Editing a minibinder against a Geothrix ComF family protein

The target is a ComF family protein from Geothrix: MSNNRCPRCALVHGDEACPEATAWELGDALWDYHGGRPPLGALLLPGIKQGEAGWRQALLGRVAKAPLPAWAAEVDAVTAAPSTLHRRWLRGFDLGGEAGRLIAGRLGRPFEATLTKGWLAGRQAARTESERRRLRRRAIALRRGCLPRGIILLVDDVWTTGTTLLRCAQALMEGGAGEVRVLTLFRAL

The starting binder has 67 residues: DKELEKKLEKAVKELRKDVKPIFKAHDNDELTDKEFLKALKKPVKKVTKEFGLTPAELSVVKLFVSS

Here is the predicted structure of the unmutated complex.
């Protein structure tokens, strides 16, 4: 399934070192697509006649059964990227969180809602109001009282540029995680 | 149903094109959250009408519209 894909970025690229900036060595996705042609037929059309709940339930059923990379079984806990305004508009629900909970259950590991929209208070004093507002929109931090430790599996729904994943992984590592591994439902090629 | 799949693929492509500058403007702090959500209504209405999308079909389309 992930033959010839880079073990860091899950893209097919040349023999050279992975060009993607990542904070992880192991990243993969359950399904991929390219050319703007998502895998609608086998994955998303089942259940669509029963409304939003129907196709969502069908998709999550596929997540419950999809092969996982062997290295996912080695993690100590699972977390998910936080919901953002763009994601809430795109999905209408927390698909990444729901998938993360299912995957944690499959692995027999705890799911922890470790990440949230961040706070950059000390850094805001050195910037314009516009820059501070933009940083607040994109900031990701640990939820209060969360102390990630060991190997953390970061789950998200769609991996495109990886910018959100990088910010999440950086926050986890800065918070004390020993390693972050990434698994998404879809990888845009 | 291959006809439905083809319709939804076209809708994804069209909606992605229409909302991409709105997402970019919001990321660049050119729109508030309220302005962002309001600006998305017109492209959604257009694509929904053009392709005859049900609410469930629209929600599938939206899953893949932005990165």
């Amino acid at each position: 399934m992930s033959n010839n894909r880079c073990p860091r970025c899950a893209l097919v690229h040349g023999d050279e070192a992975c060009p993607e900036a990542t904070a992880w060595e192991l990243g993969d996705a359950l399904w991929d697509y390219h050319g703007g042609r998502p895998p609608l037929g086998a994955l998303l059309l089942p259940g669509i006649k029963q409304g939003e709940a129907g196709w969502r339930q069908a998709l999550l059923g596929r997540v419950a059964k999809a092969p996982l990379p062997a290295w996912a079984a080695e993690v100590d806990a699972v977390t998910a990227a936080p919901s953002t305004l763009h994601r809430r508009w795109l999905r209408g629900f927390d698909l990444g969180g729901e998938a993360g909970r299912l995957i944690a259950g499959r692995l027999g590991r705890p799911f922890e809602a470790t990440l949230t929209k961040g706070w950059l208070a000390g850094r805001q004093a050195a910037r314009t109001e516009s820059e501070r507002r933009r940083l607040r929109r994109r900031a990701i931090a640990l939820r209060r009282g969360c102390l990630p430790r060991g190997i953390i599996l970061l789950v998200d729904d769609v991996w495109t540029t990886g910018t959100t994943l990088l910010r999440c992984a950086q926050a986890l590592m800065e918070g004390g995680a020993g390693e972050v591994r990434v698994l998404t439902l879809f990888r845009a090629l | 149903d291959k006809e439905l799949e083809k319709k939804l693929e076209k809708a994804v492509k069209e909606l992605r094109k229409d909302v991409k500058p709105i997402f970019k403007a919001h990321d660049n702090d050119e729109l508030t959250d309220k302005e962002f959500l309001k600006a998305l209504k017109k492209p959604v209405k257009k694509v929904t009408k053009e392709f005859g999308l049900t609410p469930a079909e629209l929600s599938v389309v939206k899953l893949f519209v932005s990165s």

Every structure and binding outcome here is predicted by computation, and none has been measured.

1. What does D33N+F64P do to the binder? Result: it ranks far worse and is dropped. Originally, D33 forms a salt bridge with target R137, and F64 nestles among target Y33, P38, P39, L40, L44 and F186. The variant cannot be placed reliably. Proline may distort the binder's third helix, though the lost charge could also matter.

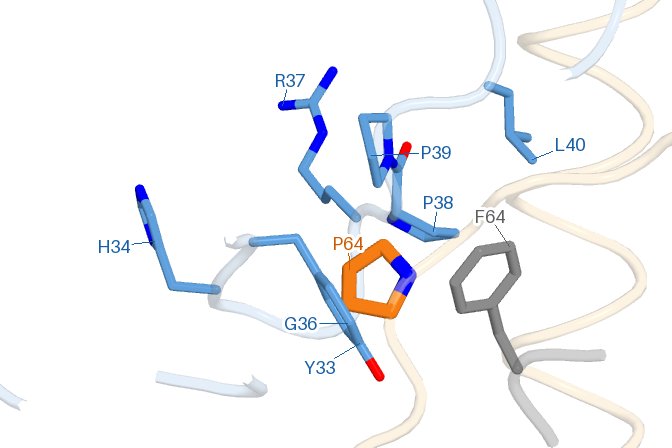
F64P laid onto the earlier pose near target Y33, P38 and L40, with the old side chain gray, the new one orange and target residues blue. These views use one predicted model apiece and draw its polar contacts as dashes; the discussion ignores those that don't recur across predictions.

2. How does L63M, in the third helix, fare? Result: computed binding goes up, and this becomes the parent sequence. Both side chains touch target W55, but methionine trades target L44 for L59, L95 and F186, and its backbone gains a hydrogen bond to target L90. A longer, flexible chain probably fits this greasy pocket better.

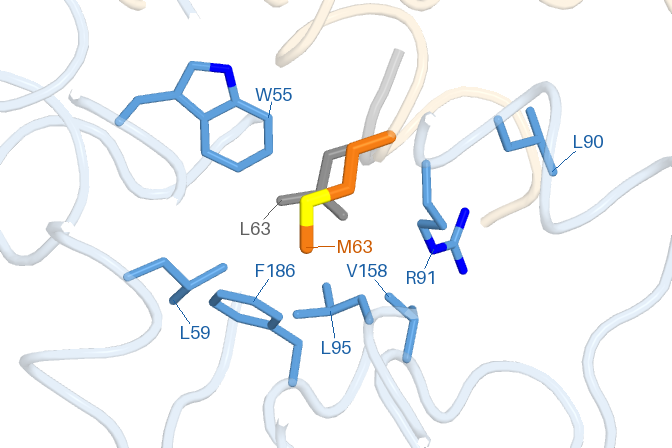
L63M among target W55, L59, L95 and F186.

3. What about E5L+N28Q, in the first helix? Result: predicted binding is essentially unchanged, so the parent sequence stays. Leucine rests against target G41 without glutamate's hydrogen bond to that backbone, suggesting the bond is dispensable. Binder position 28 goes from no stable contact to grazing target R134.

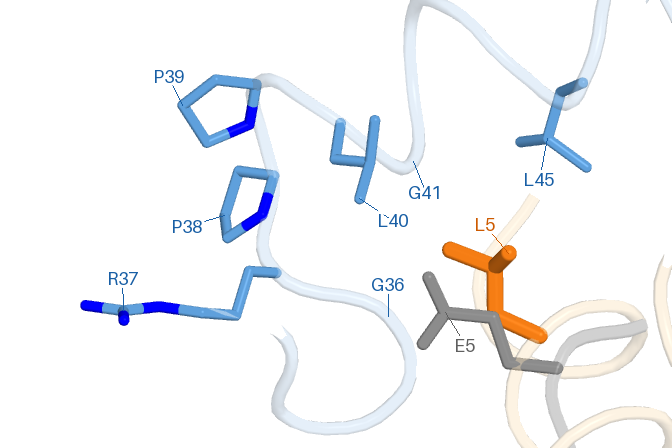
E5L beside target L40, G41 and L45.

4. What follows from D29W+M63D? Result: computed binding falls sharply, and neither edit is kept. No reliable complex emerges. In the parent sequence, loop residue D29 has no lasting contact, while M63 lies against target W55, L59, L95 and F186. Burying a charge there is the likelier problem, although the edits are not separated.

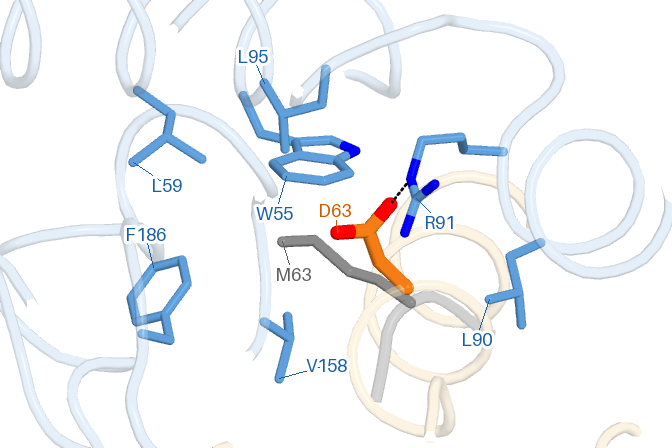
M63D with target W55, L59, L95 and F186.

5. Does D1S+D29G change anything? Result: the pair ranks better and joins the parent sequence. Binder position 1 only brushes target L45 either way. G29, however, makes backbone hydrogen bonds to target S130 and R133, and binder H26 and L31 gain hydrogen bonds to target R137. Glycine's flexibility may let the loop settle against this polar patch.

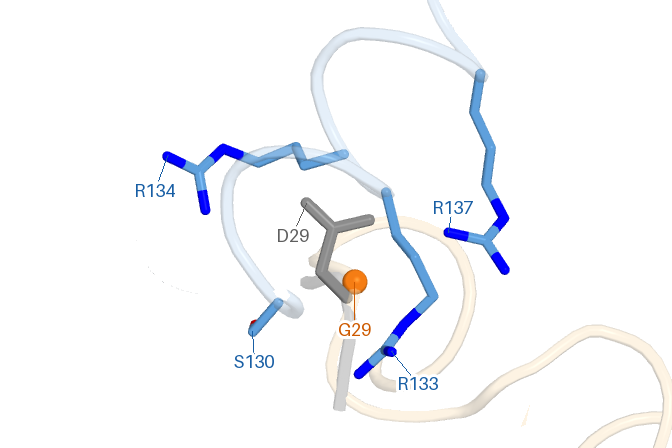
D29G near target S130, R133 and R137, with the old binder laid onto the new pose.

6. What happens with S66P, at the end of the third helix? Result: predicted binding is reduced, so serine stays. The residue's contact moves from target L90 to T160, and farther away binder H26 lets go of target R137. Proline's rigid backbone may disturb how the whole binder sits.

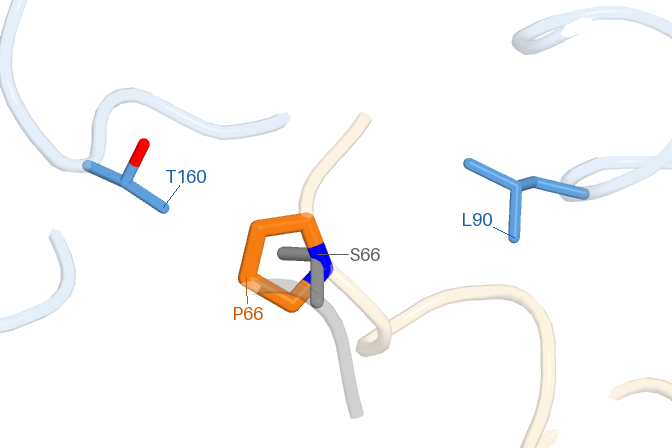
S66P with target L90 and T160.

7. How does N28D+A56I compare? Result: it ranks worse and is set aside. Isoleucine extends the third helix's contact with target G51 to I48 and E52, but binder S59 loses target E52. D28 gains a salt bridge to target R138 as binder D27 loses its own. The new contacts may simply displace useful ones.

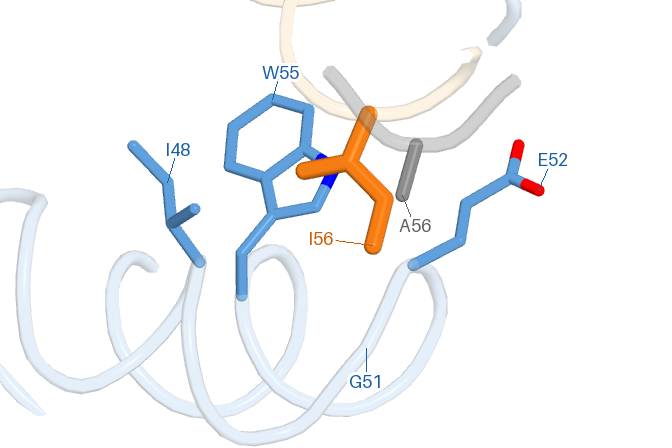
A56I near target I48, G51 and E52.

8. What comes of E5T+R16N, in the first helix? Result: computed binding goes down, and both edits are discarded. Threonine touches target L40 in place of glutamate's contacts with target G41 and L45. Binder position 16 loses a faint contact with target G36. These small changes do not clearly explain the drop.

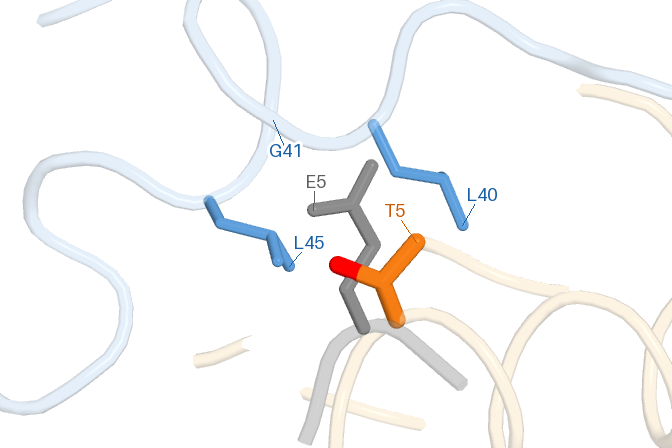
E5T beside target L40, G41 and L45.

9. Where does V44I+F64L land? Result: the pair is expected to hurt and is not kept. Binder position 44, in the second helix, still meets target W89. L64 holds target L44 and adds L40, but gives up Y33, P38, P39 and F186. Either leucine's shape or isoleucine's extra bulk could be responsible.

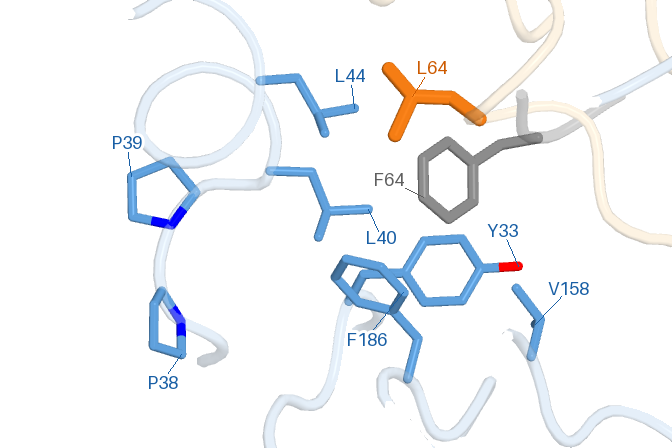
F64L among target Y33, P38, L40, L44 and F186.

10. What is the effect of V65I, in the third helix? Result: it ranks about the same, and valine stays. Isoleucine firms up a glancing contact with target L90 while binder S66 loses that same partner, which looks like an even trade.

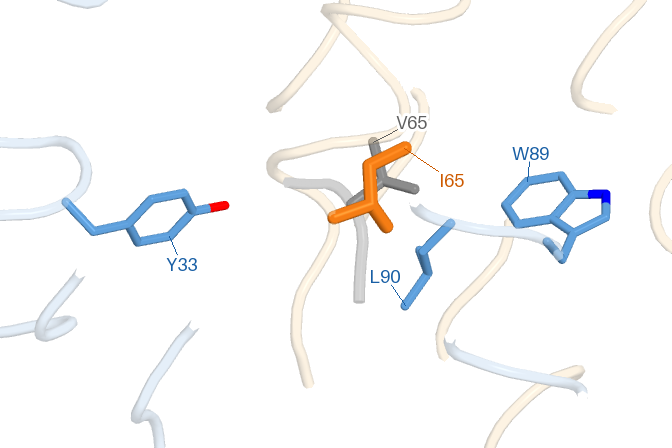
V65I near target Y33, W89 and L90.

11. How does the second helix take L40F? Result: predicted binding is reduced, so leucine remains. The binder's leucine lies against target W89, and phenylalanine reaches target L90 too. But the binder shifts, with its F23 leaving target W89 and its F36 leaving target L85. The ring probably crowds an already fitted cluster.

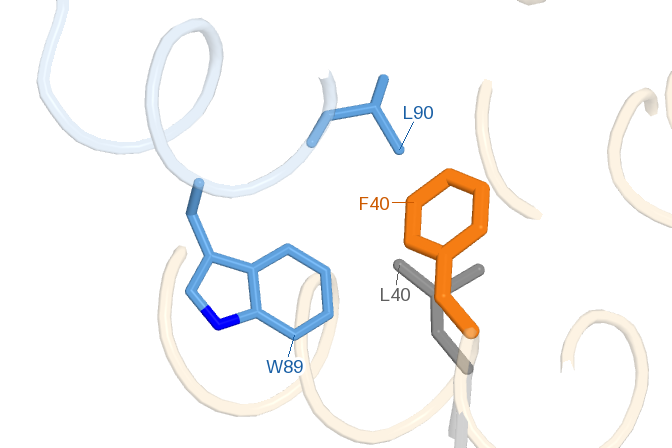
Binder L40F beside target W89 and L90.

12. What does K62N do in the third helix? Result: it ranks far worse, and lysine stays. Lysine lies along target W89 and hydrogen-bonds to its backbone. Asparagine makes those contacts with target L90 instead, and binder F23 loses both target residues. Lysine's reach appears to keep this region aligned.

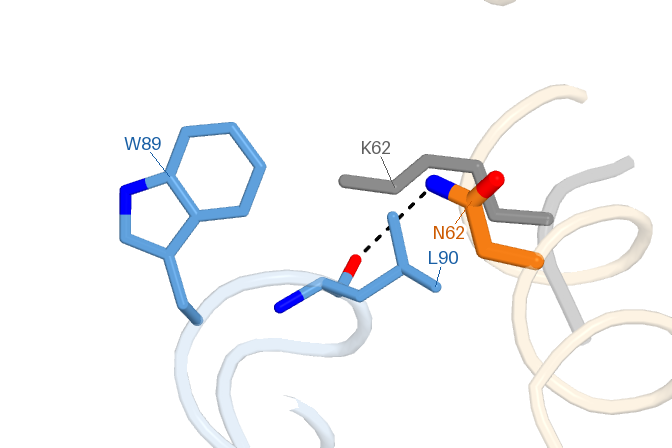
K62N with target W89 and L90.

13. And F36N, in the second helix? Result: computed binding goes down, and the edit is dropped. Phenylalanine covers target L85 and H86, whereas asparagine finds no stable partner. Binder H26 also loses its hydrogen bond to target H86. A small polar group apparently cannot replace the ring's packing surface.

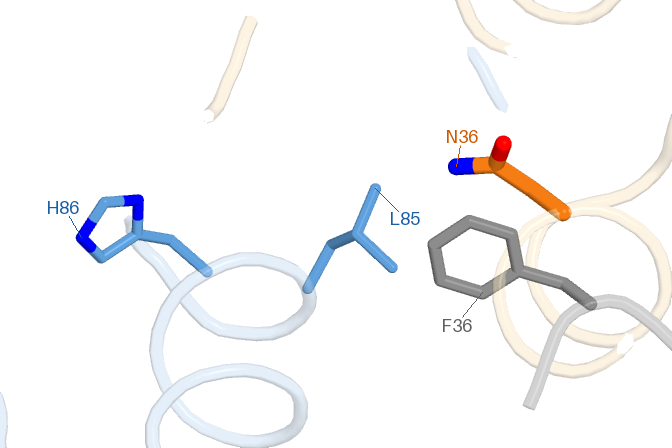
F36N near target L85 and H86.

14. What does F23Y+G29L bring? Result: it ranks worse, leaving the parent sequence in place. In the first helix, F23's contacts with target H86, W89 and L90 vanish with tyrosine. L29 touches target L135 instead of bonding to S130 and R133, and the binder moves. The added hydroxyl, the stiffer loop or both may be responsible.

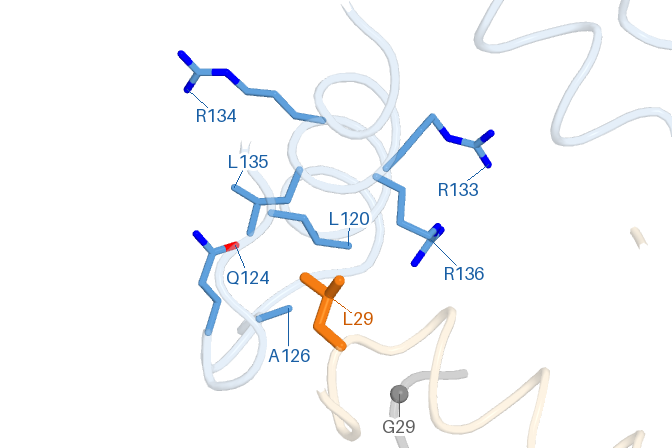
G29L near target R133, R134 and L135.

15. How does E5Y perform? Result: it is expected to hurt, so glutamate stays. Tyrosine leans on target L40 and G41, while binder V12 and F64 lose touch with target P38. Since round 3 tolerates losing glutamate's hydrogen bond, the ring's bulk is the more plausible cause.

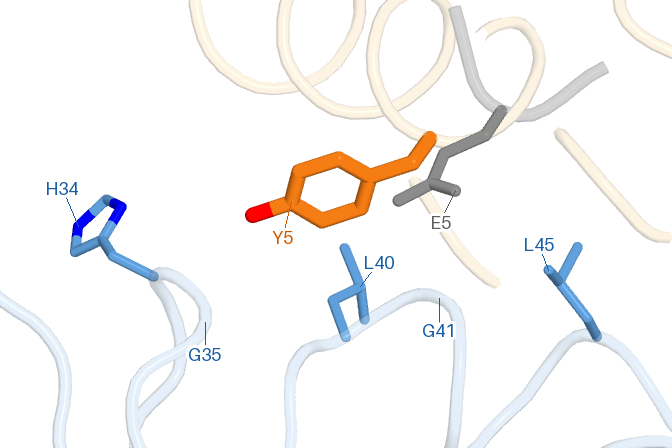
E5Y beside target L40, G41 and L45.

16. What happens with R16N+A56L? Result: predicted binding is reduced, and neither edit carries forward. N16 loses arginine's light touch on target G36. L56 adds target I48 to G51, but binder S59 again loses target E52. This echoes round 7 and hints at limited room, though neither round isolates position 56.

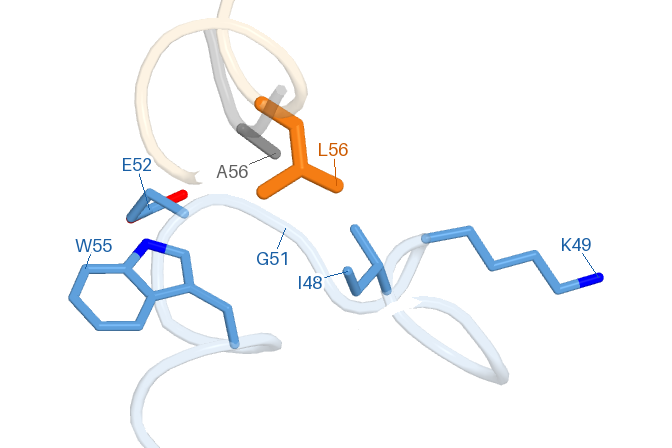
A56L near target I48, G51 and E52.

17. How does D27T+F64M fare? Result: predicted binding is improved, and both edits are kept. T27 gives up the salt bridge to target R138 and only skims the surface. M64 sheds several of the ring's contacts, lies against target L40 and L44, and hydrogen-bonds through its backbone to target Y33, as binder M63 now does. Flexible methionine may let the helix end reseat, but the credit cannot be divided between the edits.

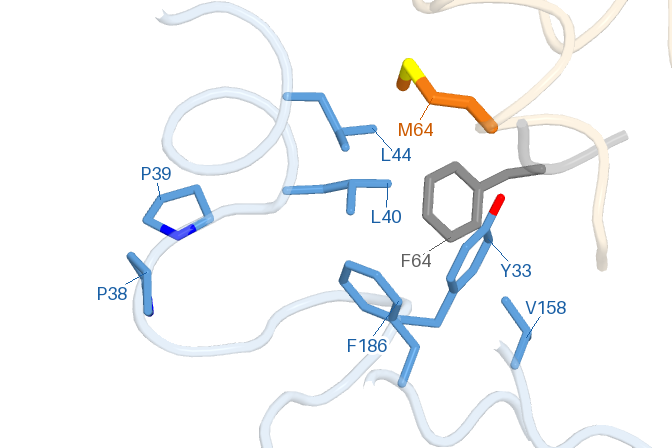
F64M among target Y33, L40, L44 and F186.

The best design carries D1S+D27T+D29G+L63M+F64M, has a confidently predicted interface and ranks far better than the start: SKELEKKLEKAVKELRKDVKPIFKAHTNGELTDKEFLKALKKPVKKVTKEFGLTPAELSVVKMMVSS

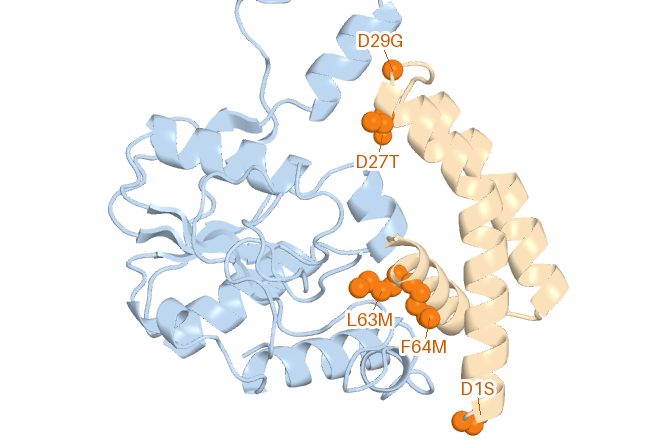
The final complex, with the target pale blue, the binder pale orange and side chains that differ from the start as orange spheres.

What does this target want? The predictions favor well-fitted hydrophobic side chains on two patches. Target L85, H86, W89 and L90 take binder F23, F36, L40 and V44, with the long K62 reaching the target backbone. The patch around target L44, W55, L95 and F186 takes binder V60 and M63, with M64 alongside. Of the retained edits, only L63M is shown to help the prediction on its own.

At the polar edge, the favored design uses binder H26, D33 and the L31 backbone to hold target R137, and G29 to bring the loop against target S130 and R133.

The predictions argue against proline at binder position 66, asparagine at 36 or 62, and aromatic bulk at 5 or 40. Paired edits also cast doubt on charge at 63, proline at 64 and larger residues at 23, 29 or 56. An extra local contact tends to bring no predicted gain when it displaces those of its neighbors.